Scientist: The target is interleukin-17C from the fish Salarias fasciatus, and the binder is an 84-residue minibinder.

The target sequence is: MELTLQQIALLLALLSGVRTQRTQPCYAEHELERAAQRKLQHHYPQPAEPAPSAAGGGGACPIDLYAQMLRSSEHNDRSVSPWRYETVSLPDHYPSSYVRAACLCSGCIQINGSKISENFDFNSAALIQNRIFLKRQLCEDGKSYRLVPESVKVEVGCTCKKHFMWRTSSA

The starting binder is: GDEEEIERLFREAGERPHIVAVRNLDGTVTILVNGKEVPLPISAEAFLRRAAEVGIVEPLSSNRWGLALSLEQMLEVIREVRAQ

This is the structural model for those sequences.
């Protein structure tokens, strides 16, 4: 049996692993979004996202508005640890943004009769869901990119929990 | 001064002050005692960093942390940061 130089080179590359080094495909920059969309659709399906909340609201716990918020059917308005949805930018990722929950209060809302107040024996804390994004990474040629999966912690709501320094008052 | 206002805020908060650090969208840090902003004579970020080093910090979200500090401990952290 006679082997050509090309066949010998291919055999040596296979044996050495030089040609088969595991790298992810490289894409030109203008191809990245389409390639990422295909990878996400096939391997990392994205959850449905709520619409970002309207601007306004500021950083203050919405004590004055809470009675009106209770008319809503939405969890983020009815919770005693209410939240709004906001868009967060993730440069160099696909998707390049996501919607997260932002807690509106530091404590939790308490209703005693007709009085609405913030109860500081509790914390509003984010509920976290891990979600896979694709991050672009420059390839060895310095001009094209591979897509690398990355786990990102996304806040999806808020819960009311006891402060870690808080003790339940039995008195 | 700032220390007098901090003392007032803790006095109003009572036996169990609720202390939260918030990283705002512009990158600045705000410290709240029972929902009221605390004036600090030092960088609030430097304060938060020192508090995290002593292990009295609970993450609440990506940009909020609960702090377990007494008035005296808060003043001590402030003094330590100023001495740097």
């Amino acid at each position: 049996m006679e082997l050509t130089l090309q066949q010998i080179a291919l055999l040596l590359a296979l044996l050495s692993g030089v040609r088969t080094q595991r790298t992810q495909p490289c894409y030109a920059e203008h191809e990245l979004e389409r390639a990422a969309q295909r990878k996400l659709q096939h391997h990392y399906p994205q959850p449905a996202e709520p619409a970002p909340s309207a601007a306004g609201g500021g950083g203050a716990c919405p004590i004055d508005l809470y009675a009106q918020m209770l008319r809503s059917s939405e969890h983020n308005d009815r919770s005693v640890s209410p939240w709004r949805y906001e868009t967060v930018s993730l440069p160099d990722h696909y998707p390049s943004s996501y919607v997260r929950a932002a807690c509106l209060c530091s404590g939790c809302i308490q209703i005693n009769g007709s009085k609405i107040s913030e109860n500081f024996d509790f914390n509003s804390a984010a509920l976290i869901q891990n979600r896979i994004f694709l991050k672009r990474q420059l390839c060895e040629d310095g001009k094209s990119y591979r897509l690398v999966p990355e786990s990102v912690k996304v806040e999806v709501g808020c819960t009311c929990k006891k402060h870690f320094m808080w003790r339940t008052s039995s008195a | 001064g700032d220390e007098e206002e901090i003392e007032r805020l803790f006095r109003e908060a009572g036996e169990r002050p609720h202390i939260v650090a918030v990283r705002n969208l512009d990158g600045t840090v705000t410290i709240l005692v029972n929902g009221k902003e605390v004036p600090l004579p030092i960088s609030a970020e430097a304060f938060l960093r020192r508090a995290a080093e002593v292990g009295i910090v609970e993450p609440l979200s990506s940009n909020r942390w609960g702090l377990a500090l007494s008035l005296e401990q808060m003043l001590e952290v402030i003094r330590e940061v100023r001495a740097q």

What is the site like?

Colleague: It combines target strands, carrying R100, N123 to A126, E155 and K161, with loops around S106, F120 and H163 to M165. All the structures and binding effects here come from computation, not measurement.

Scientist: Characterise the effect of L32→N, N34→A and E58→Y together.

Colleague: Neutral: predicted binding is essentially unaltered. Binder N32 gains a hydrogen bond to target S106, and A34 still touches target F120. Y58 trades a salt bridge with target K161 for hydrogen bonds to N123 and H163, and the binder repositions. Gains and losses may cancel. The parent sequence, meaning the best so far, stays the same.

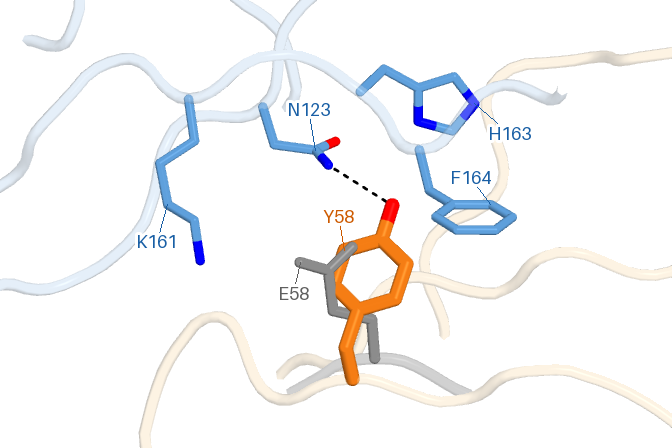
E58→Y near target N123, K161, H163 and F164, with the old side chain gray, the new one orange and target residues blue. These views use one predicted model apiece and draw its polar contacts as dashes; a bond that most other predictions lack is treated as absent in the text.

Scientist: Tell me whether I56→R affects binding.

Colleague: It doesn't appear to, in the prediction. The loop isoleucine only grazes target F164, while arginine lies against it and the binder settles differently. That extra contact brings no evident benefit, so I56 stays.

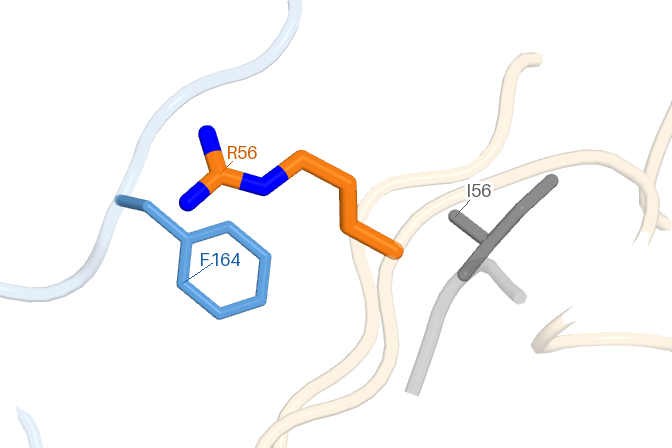
I56→R beside target F164.

Scientist: What's the binding verdict on S62→H?

Colleague: Favourable: stronger predicted binding. The serine in this binder loop already hydrogen-bonds to target R100 and E155. Histidine preserves those bonds, including one from its backbone to E155, and also rests against both residues. Its ring probably adds buried surface while still satisfying the charged partners. This candidate becomes the parent sequence.

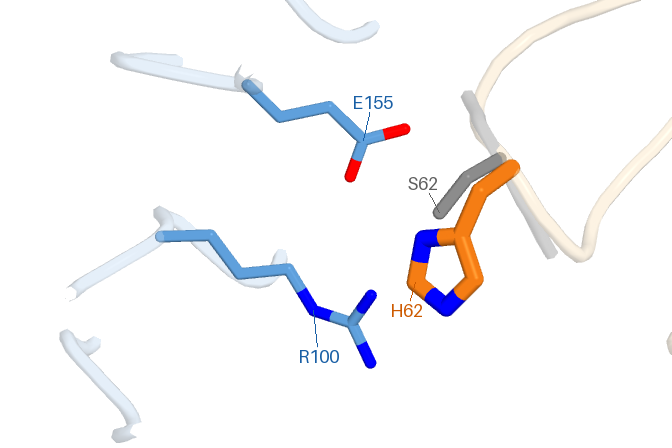
S62→H with target R100 and E155.

Scientist: Does H18→N bind less or more avidly than the parent sequence?

Colleague: More avidly, as modelled. In this binder loop, asparagine retains histidine's hydrogen bonds to target N123 and the F122 backbone, and its contact with F120 and H163. It leaves S106 but bonds to the F120 backbone. Elsewhere, binder H62 reaches target A102, and binder R64 bonds to target S106 and the C103 backbone. A smaller polar residue may let the interface seat better. N18 is carried forward.

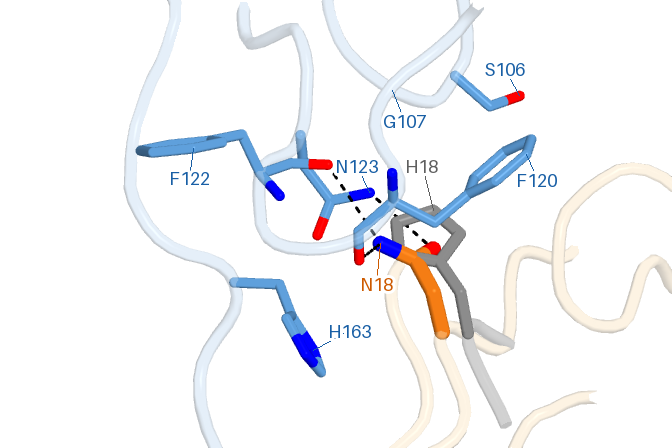
H18→N among target S106, F120, F122, N123 and H163.

Scientist: How would you characterise P59→E, H62→S and N63→D combined?

Colleague: Unfavourable: predicted binding suffers badly. Serine at 62 keeps the hydrogen bonds but gives up the ring's snug fit against target R100, A102 and E155. Binder E59 and D63 merely brush target K161 and R100, and binder R64 loses its bond to target C103. Undoing the histidine probably contributes, though the new acids or the lost proline could too. The candidate is dropped.

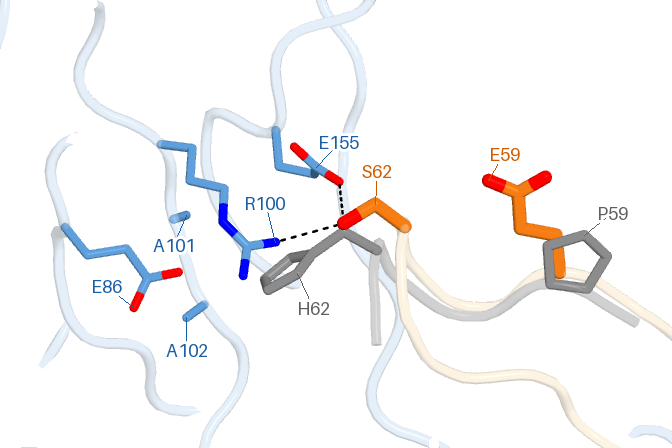
H62→S and P59→E, with target E86, R100, A102 and E155.

Scientist: Does N34→W affect how the binder holds the target?

Colleague: Not appreciably, according to the prediction. Asparagine in this loop touches target F120, and tryptophan extends the contact to H163. However, binder N18 loses its packing with target F120 and its bond to F122, and binder H62 leaves target A102. The large ring may gain surface at its neighbours' expense. N34 remains.

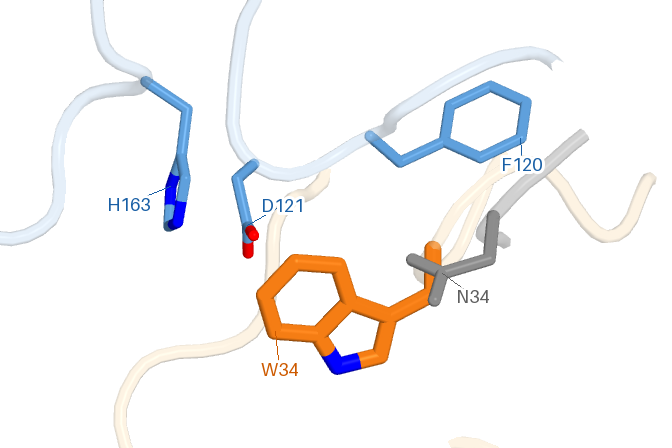
N34→W near target F120, D121 and H163.

Scientist: What's the verdict on N18→S?

Colleague: Indifferent: no real change in predicted binding. Serine still touches target F120 and hydrogen-bonds to N123, but loses the H163 contact and the bonds to the F120 and F122 backbones. Those bonds therefore look dispensable, and being small and polar may matter more. The parent sequence keeps N18.

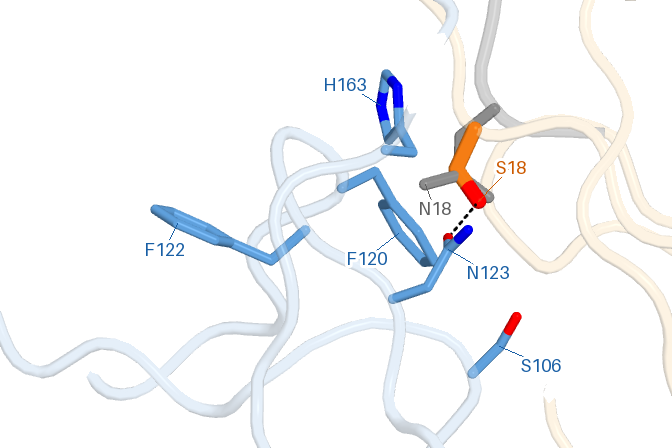
N18→S among target F120, F122, N123 and H163.

Scientist: Is the L60→I candidate a less or more avid binder?

Colleague: Less avid, in the prediction. Either residue on the binder's third strand lies against target N123 and A125 and pairs backbone to backbone with A126. Some contacts even appear elsewhere, so the contacts don't explain the loss. Isoleucine branches closer to the backbone, which may fit this spot less well. Leucine stays.

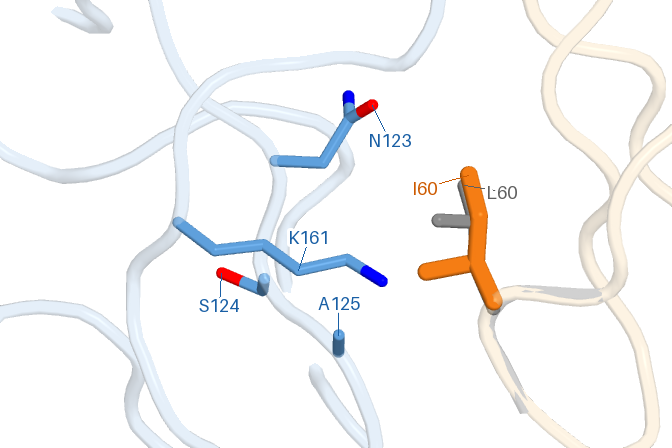
L60→I beside target N123, S124 and A125.

Scientist: Characterise the combined effect of R16→Q, L60→E and Q73→E.

Colleague: Unfavourable: modelled binding falls sharply. Binder Q16 only skims target M165, where arginine made firm contact. E60 loses leucine's contact with target N123 and its backbone pairing with A126, though it still hydrogen-bonds to that residue. E73, on a binder helix, gains a salt bridge to target R167, but the binder moves and its H62 lets go of target R100. I suspect the charge at 60, although these mutations aren't separated here. None is kept.

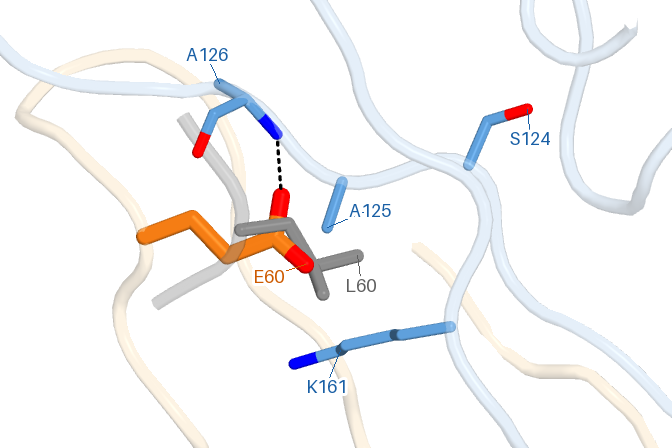
L60→E near target S124, A125 and A126, with the old binder laid onto the new pose.

Scientist: Tell me whether R64→F makes a difference.

Colleague: It seems to: predicted binding weakens. Arginine, on the binder's fourth strand, hydrogen-bonds to target S106 and the C103 backbone. Phenylalanine leans on C105 and S106 but has no donor groups to replace those bonds. This target loop apparently prefers a polar partner, and R64 is retained.

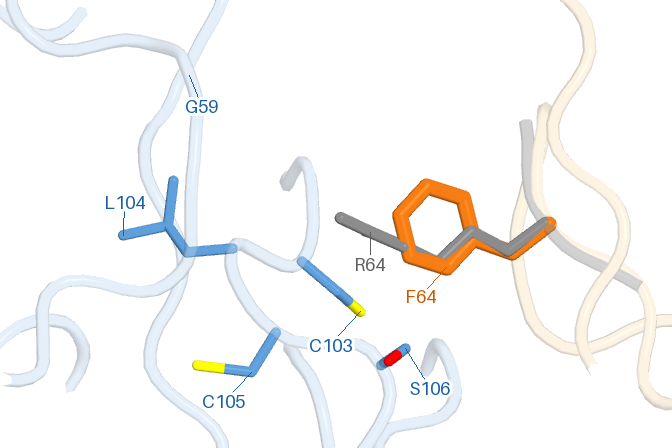
R64→F against target C103, L104, C105 and S106.

Scientist: And the verdict on E15→D, R16→Q and G66→V together?

Colleague: Favourable: binding is predicted to strengthen. Binder Q16 keeps arginine's contact with target M165, adds F164 and hydrogen-bonds to the M165 backbone. Position 15 has no lasting target contact before or after, and V66 only brushes target N123 and H163. Binder P17 now meets target M165, and R64 nestles against target C105 and S106, while binder E58 and A68 leave F164. Glutamine's bond is a plausible reason, but Q16 also appeared in a much poorer candidate, and no mutation is isolated. All three enter the parent sequence.

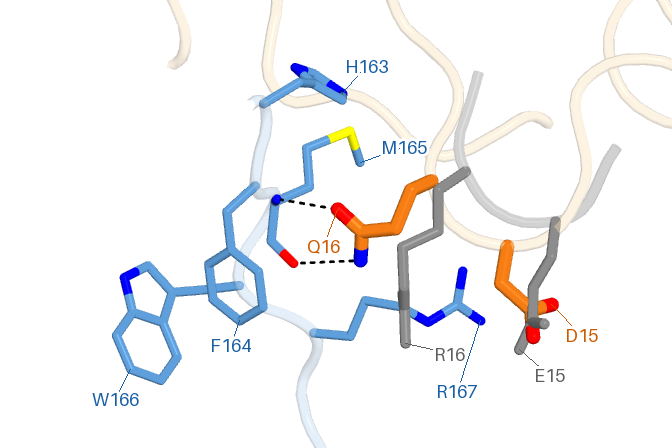
R16→Q and E15→D near target H163, F164, M165 and W166.

Scientist: Does A68→E bind less or more avidly?

Colleague: About equally avidly, as computed. The loop alanine hardly reaches target M165, whereas glutamate lies against it. Binder I56 also meets target R167, but the salt bridge from binder E58 to target K161 disappears. The exchange seems to balance out, so A68 stays.

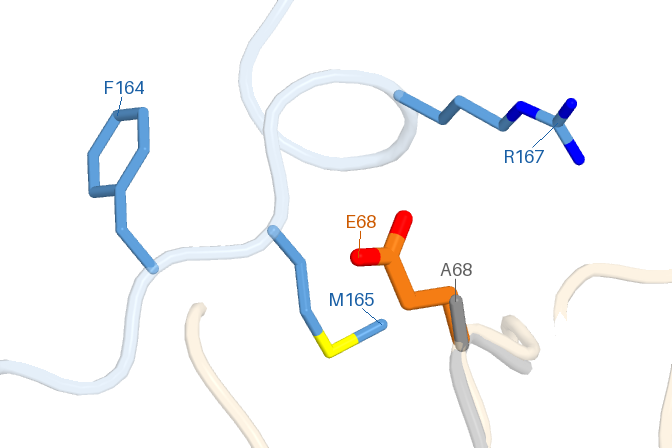
A68→E near target F164, M165 and R167.

Scientist: Characterise what R64→V does to binding.

Colleague: Unfavourable: predicted binding suffers greatly. In this parent sequence, arginine bonds to target S106 and the backbones of C103 and L104, while lying along C105 and S106. Valine holds none of them. The binder shifts, and its Q16, V20 and E58 lose contacts too. A short nonpolar side chain probably can't anchor this loop, and the mutation is discarded.

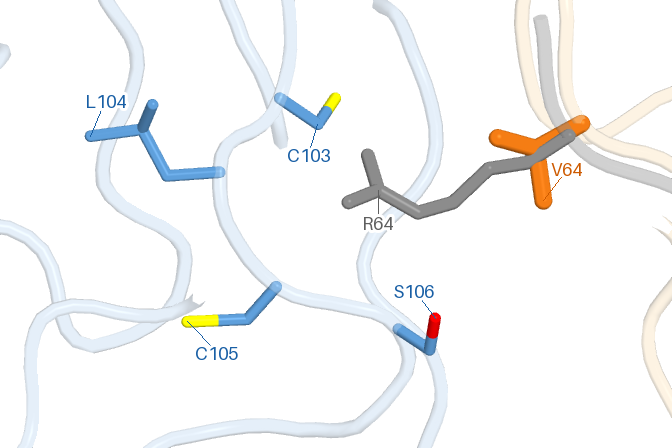
R64→V opposite target C103, L104, C105 and S106.

Scientist: Tell me whether V22→A, H62→K and L67→V together affect binding.

Colleague: They seem to: modelled binding weakens severely. Of histidine's contacts with target R100, A102 and E155, lysine keeps only the backbone bond to E155. Binder A22 loses a faint touch on target S106, and position 67 stays clear of the target. The binder moves, loosening its Q16 and P17 from target M165 and H163. Lysine may be repelled by R100, but shrinking the two strand residues could also disturb the binder's fold. The parent sequence is unchanged.

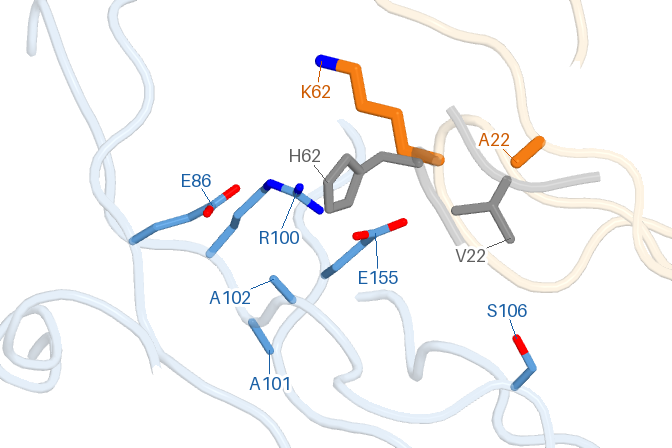
H62→K and V22→A, with target R100, A102, S106 and E155.

Scientist: What's the binding verdict on L60→R?

Colleague: Unfavourable: far weaker predicted binding. Leucine sits against target N123 and A125 while its backbone pairs with A126. With arginine, the binder can't be placed reliably, so there are no new contacts to interpret. A long, charged side chain probably suits this close strand pairing poorly. L60 remains.

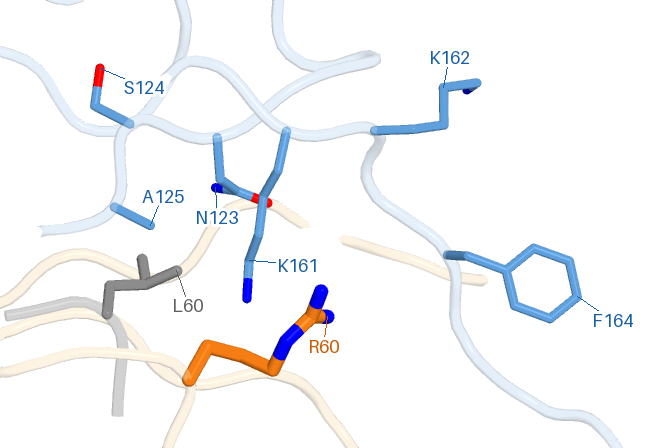
L60→R near target N123, A125 and K161, with the variant laid onto the earlier design's pose.

Scientist: Does R64→L bind less or more avidly than the parent sequence?

Colleague: Much less avidly, by prediction, and no trustworthy binding arrangement emerges. Leucine cannot supply arginine's hydrogen bonds to target C103, L104 and S106. With phenylalanine and valine also faring poorly, the inference is that hydrophobic bulk can't replace a long hydrogen-bond donor here. Arginine stays.

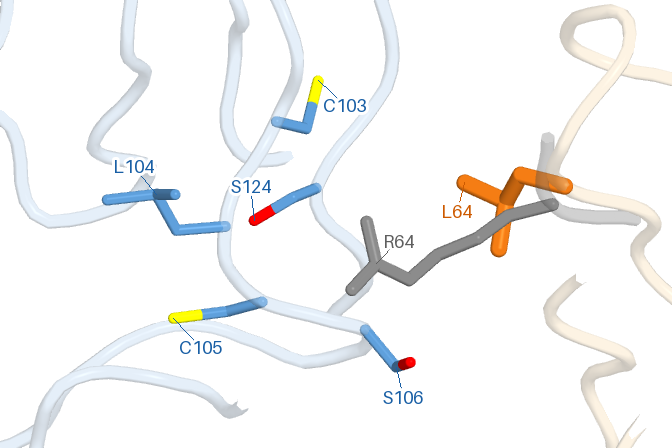
R64→L near target C103, L104, C105 and S106, with the variant laid onto the earlier design's pose.

Scientist: How would you characterise N34→F?

Colleague: Unfavourable: predicted binding drops steeply. Phenylalanine touches target F120, as asparagine does, but the binder changes position. Its I56 and E58 gain contact with target F164, while its Q16 and P17 lose their backbone-directed bonds to target M165 and H163. Tryptophan was tolerated in an earlier parent sequence, so size alone doesn't explain this, and the cause is unclear. The candidate is set aside.

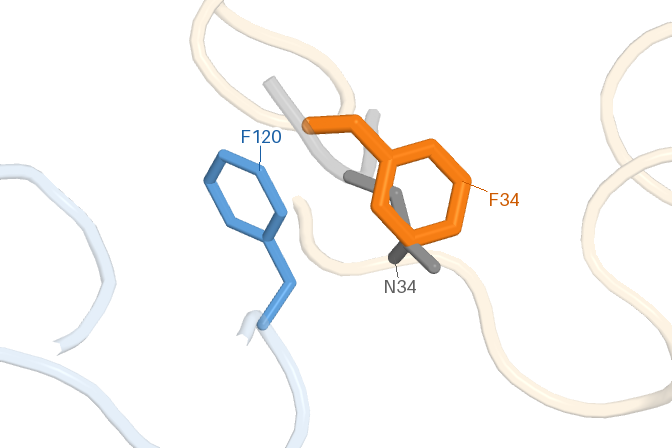
N34→F beside target F120.

Scientist: Which design is best overall?

Colleague: The one carrying E15→D, R16→Q, H18→N, S62→H and G66→V. It is predicted to bind far better than the starting design, with a confidently modelled interface.

Its sequence is: GDEEEIERLFREAGDQPNIVAVRNLDGTVTILVNGKEVPLPISAEAFLRRAAEVGIVEPLSHNRWVLALSLEQMLEVIREVRAQ

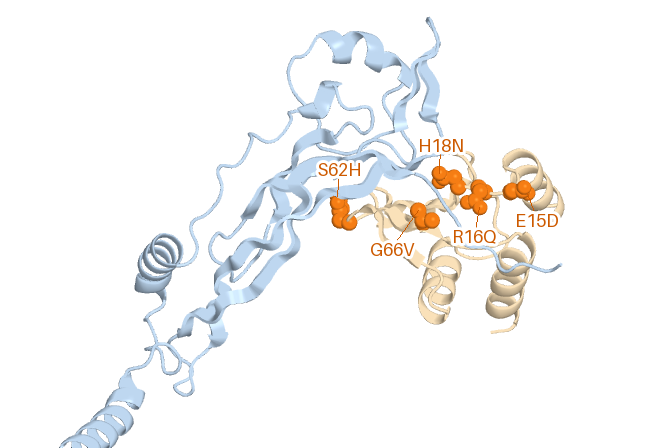
The whole final complex, with the target pale blue, the binder pale orange and side chains that differ from the start as orange spheres.

Scientist: So what does this target want from a binder?

Colleague: The predictions favour a central grip from binder positions 60, 62 and 64. Leucine at 60 covers target N123 and A125 while pairing with the A126 backbone. Histidine at 62 both hydrogen-bonds to and rests against target R100 and E155. Arginine at 64 reaches the target's C103 to S106 loop with the donors its backbone can accept.

Alongside, they favour a small polar residue at binder 18, asparagine or serine, facing target F120 and N123. Binder Q16 and P17 hold the target's H163 to M165 stretch, though Q16's benefit appears only together with D15 and V66. The salt bridge from binder E58 to target K161 seems expendable, and extra contact from binder 56 or 68 brings no predicted gain.

They disfavour hydrophobic replacements at 64, isoleucine or charged residues at 60, and phenylalanine at 34. Candidates that give up H62 also fare badly, though always with other mutations present.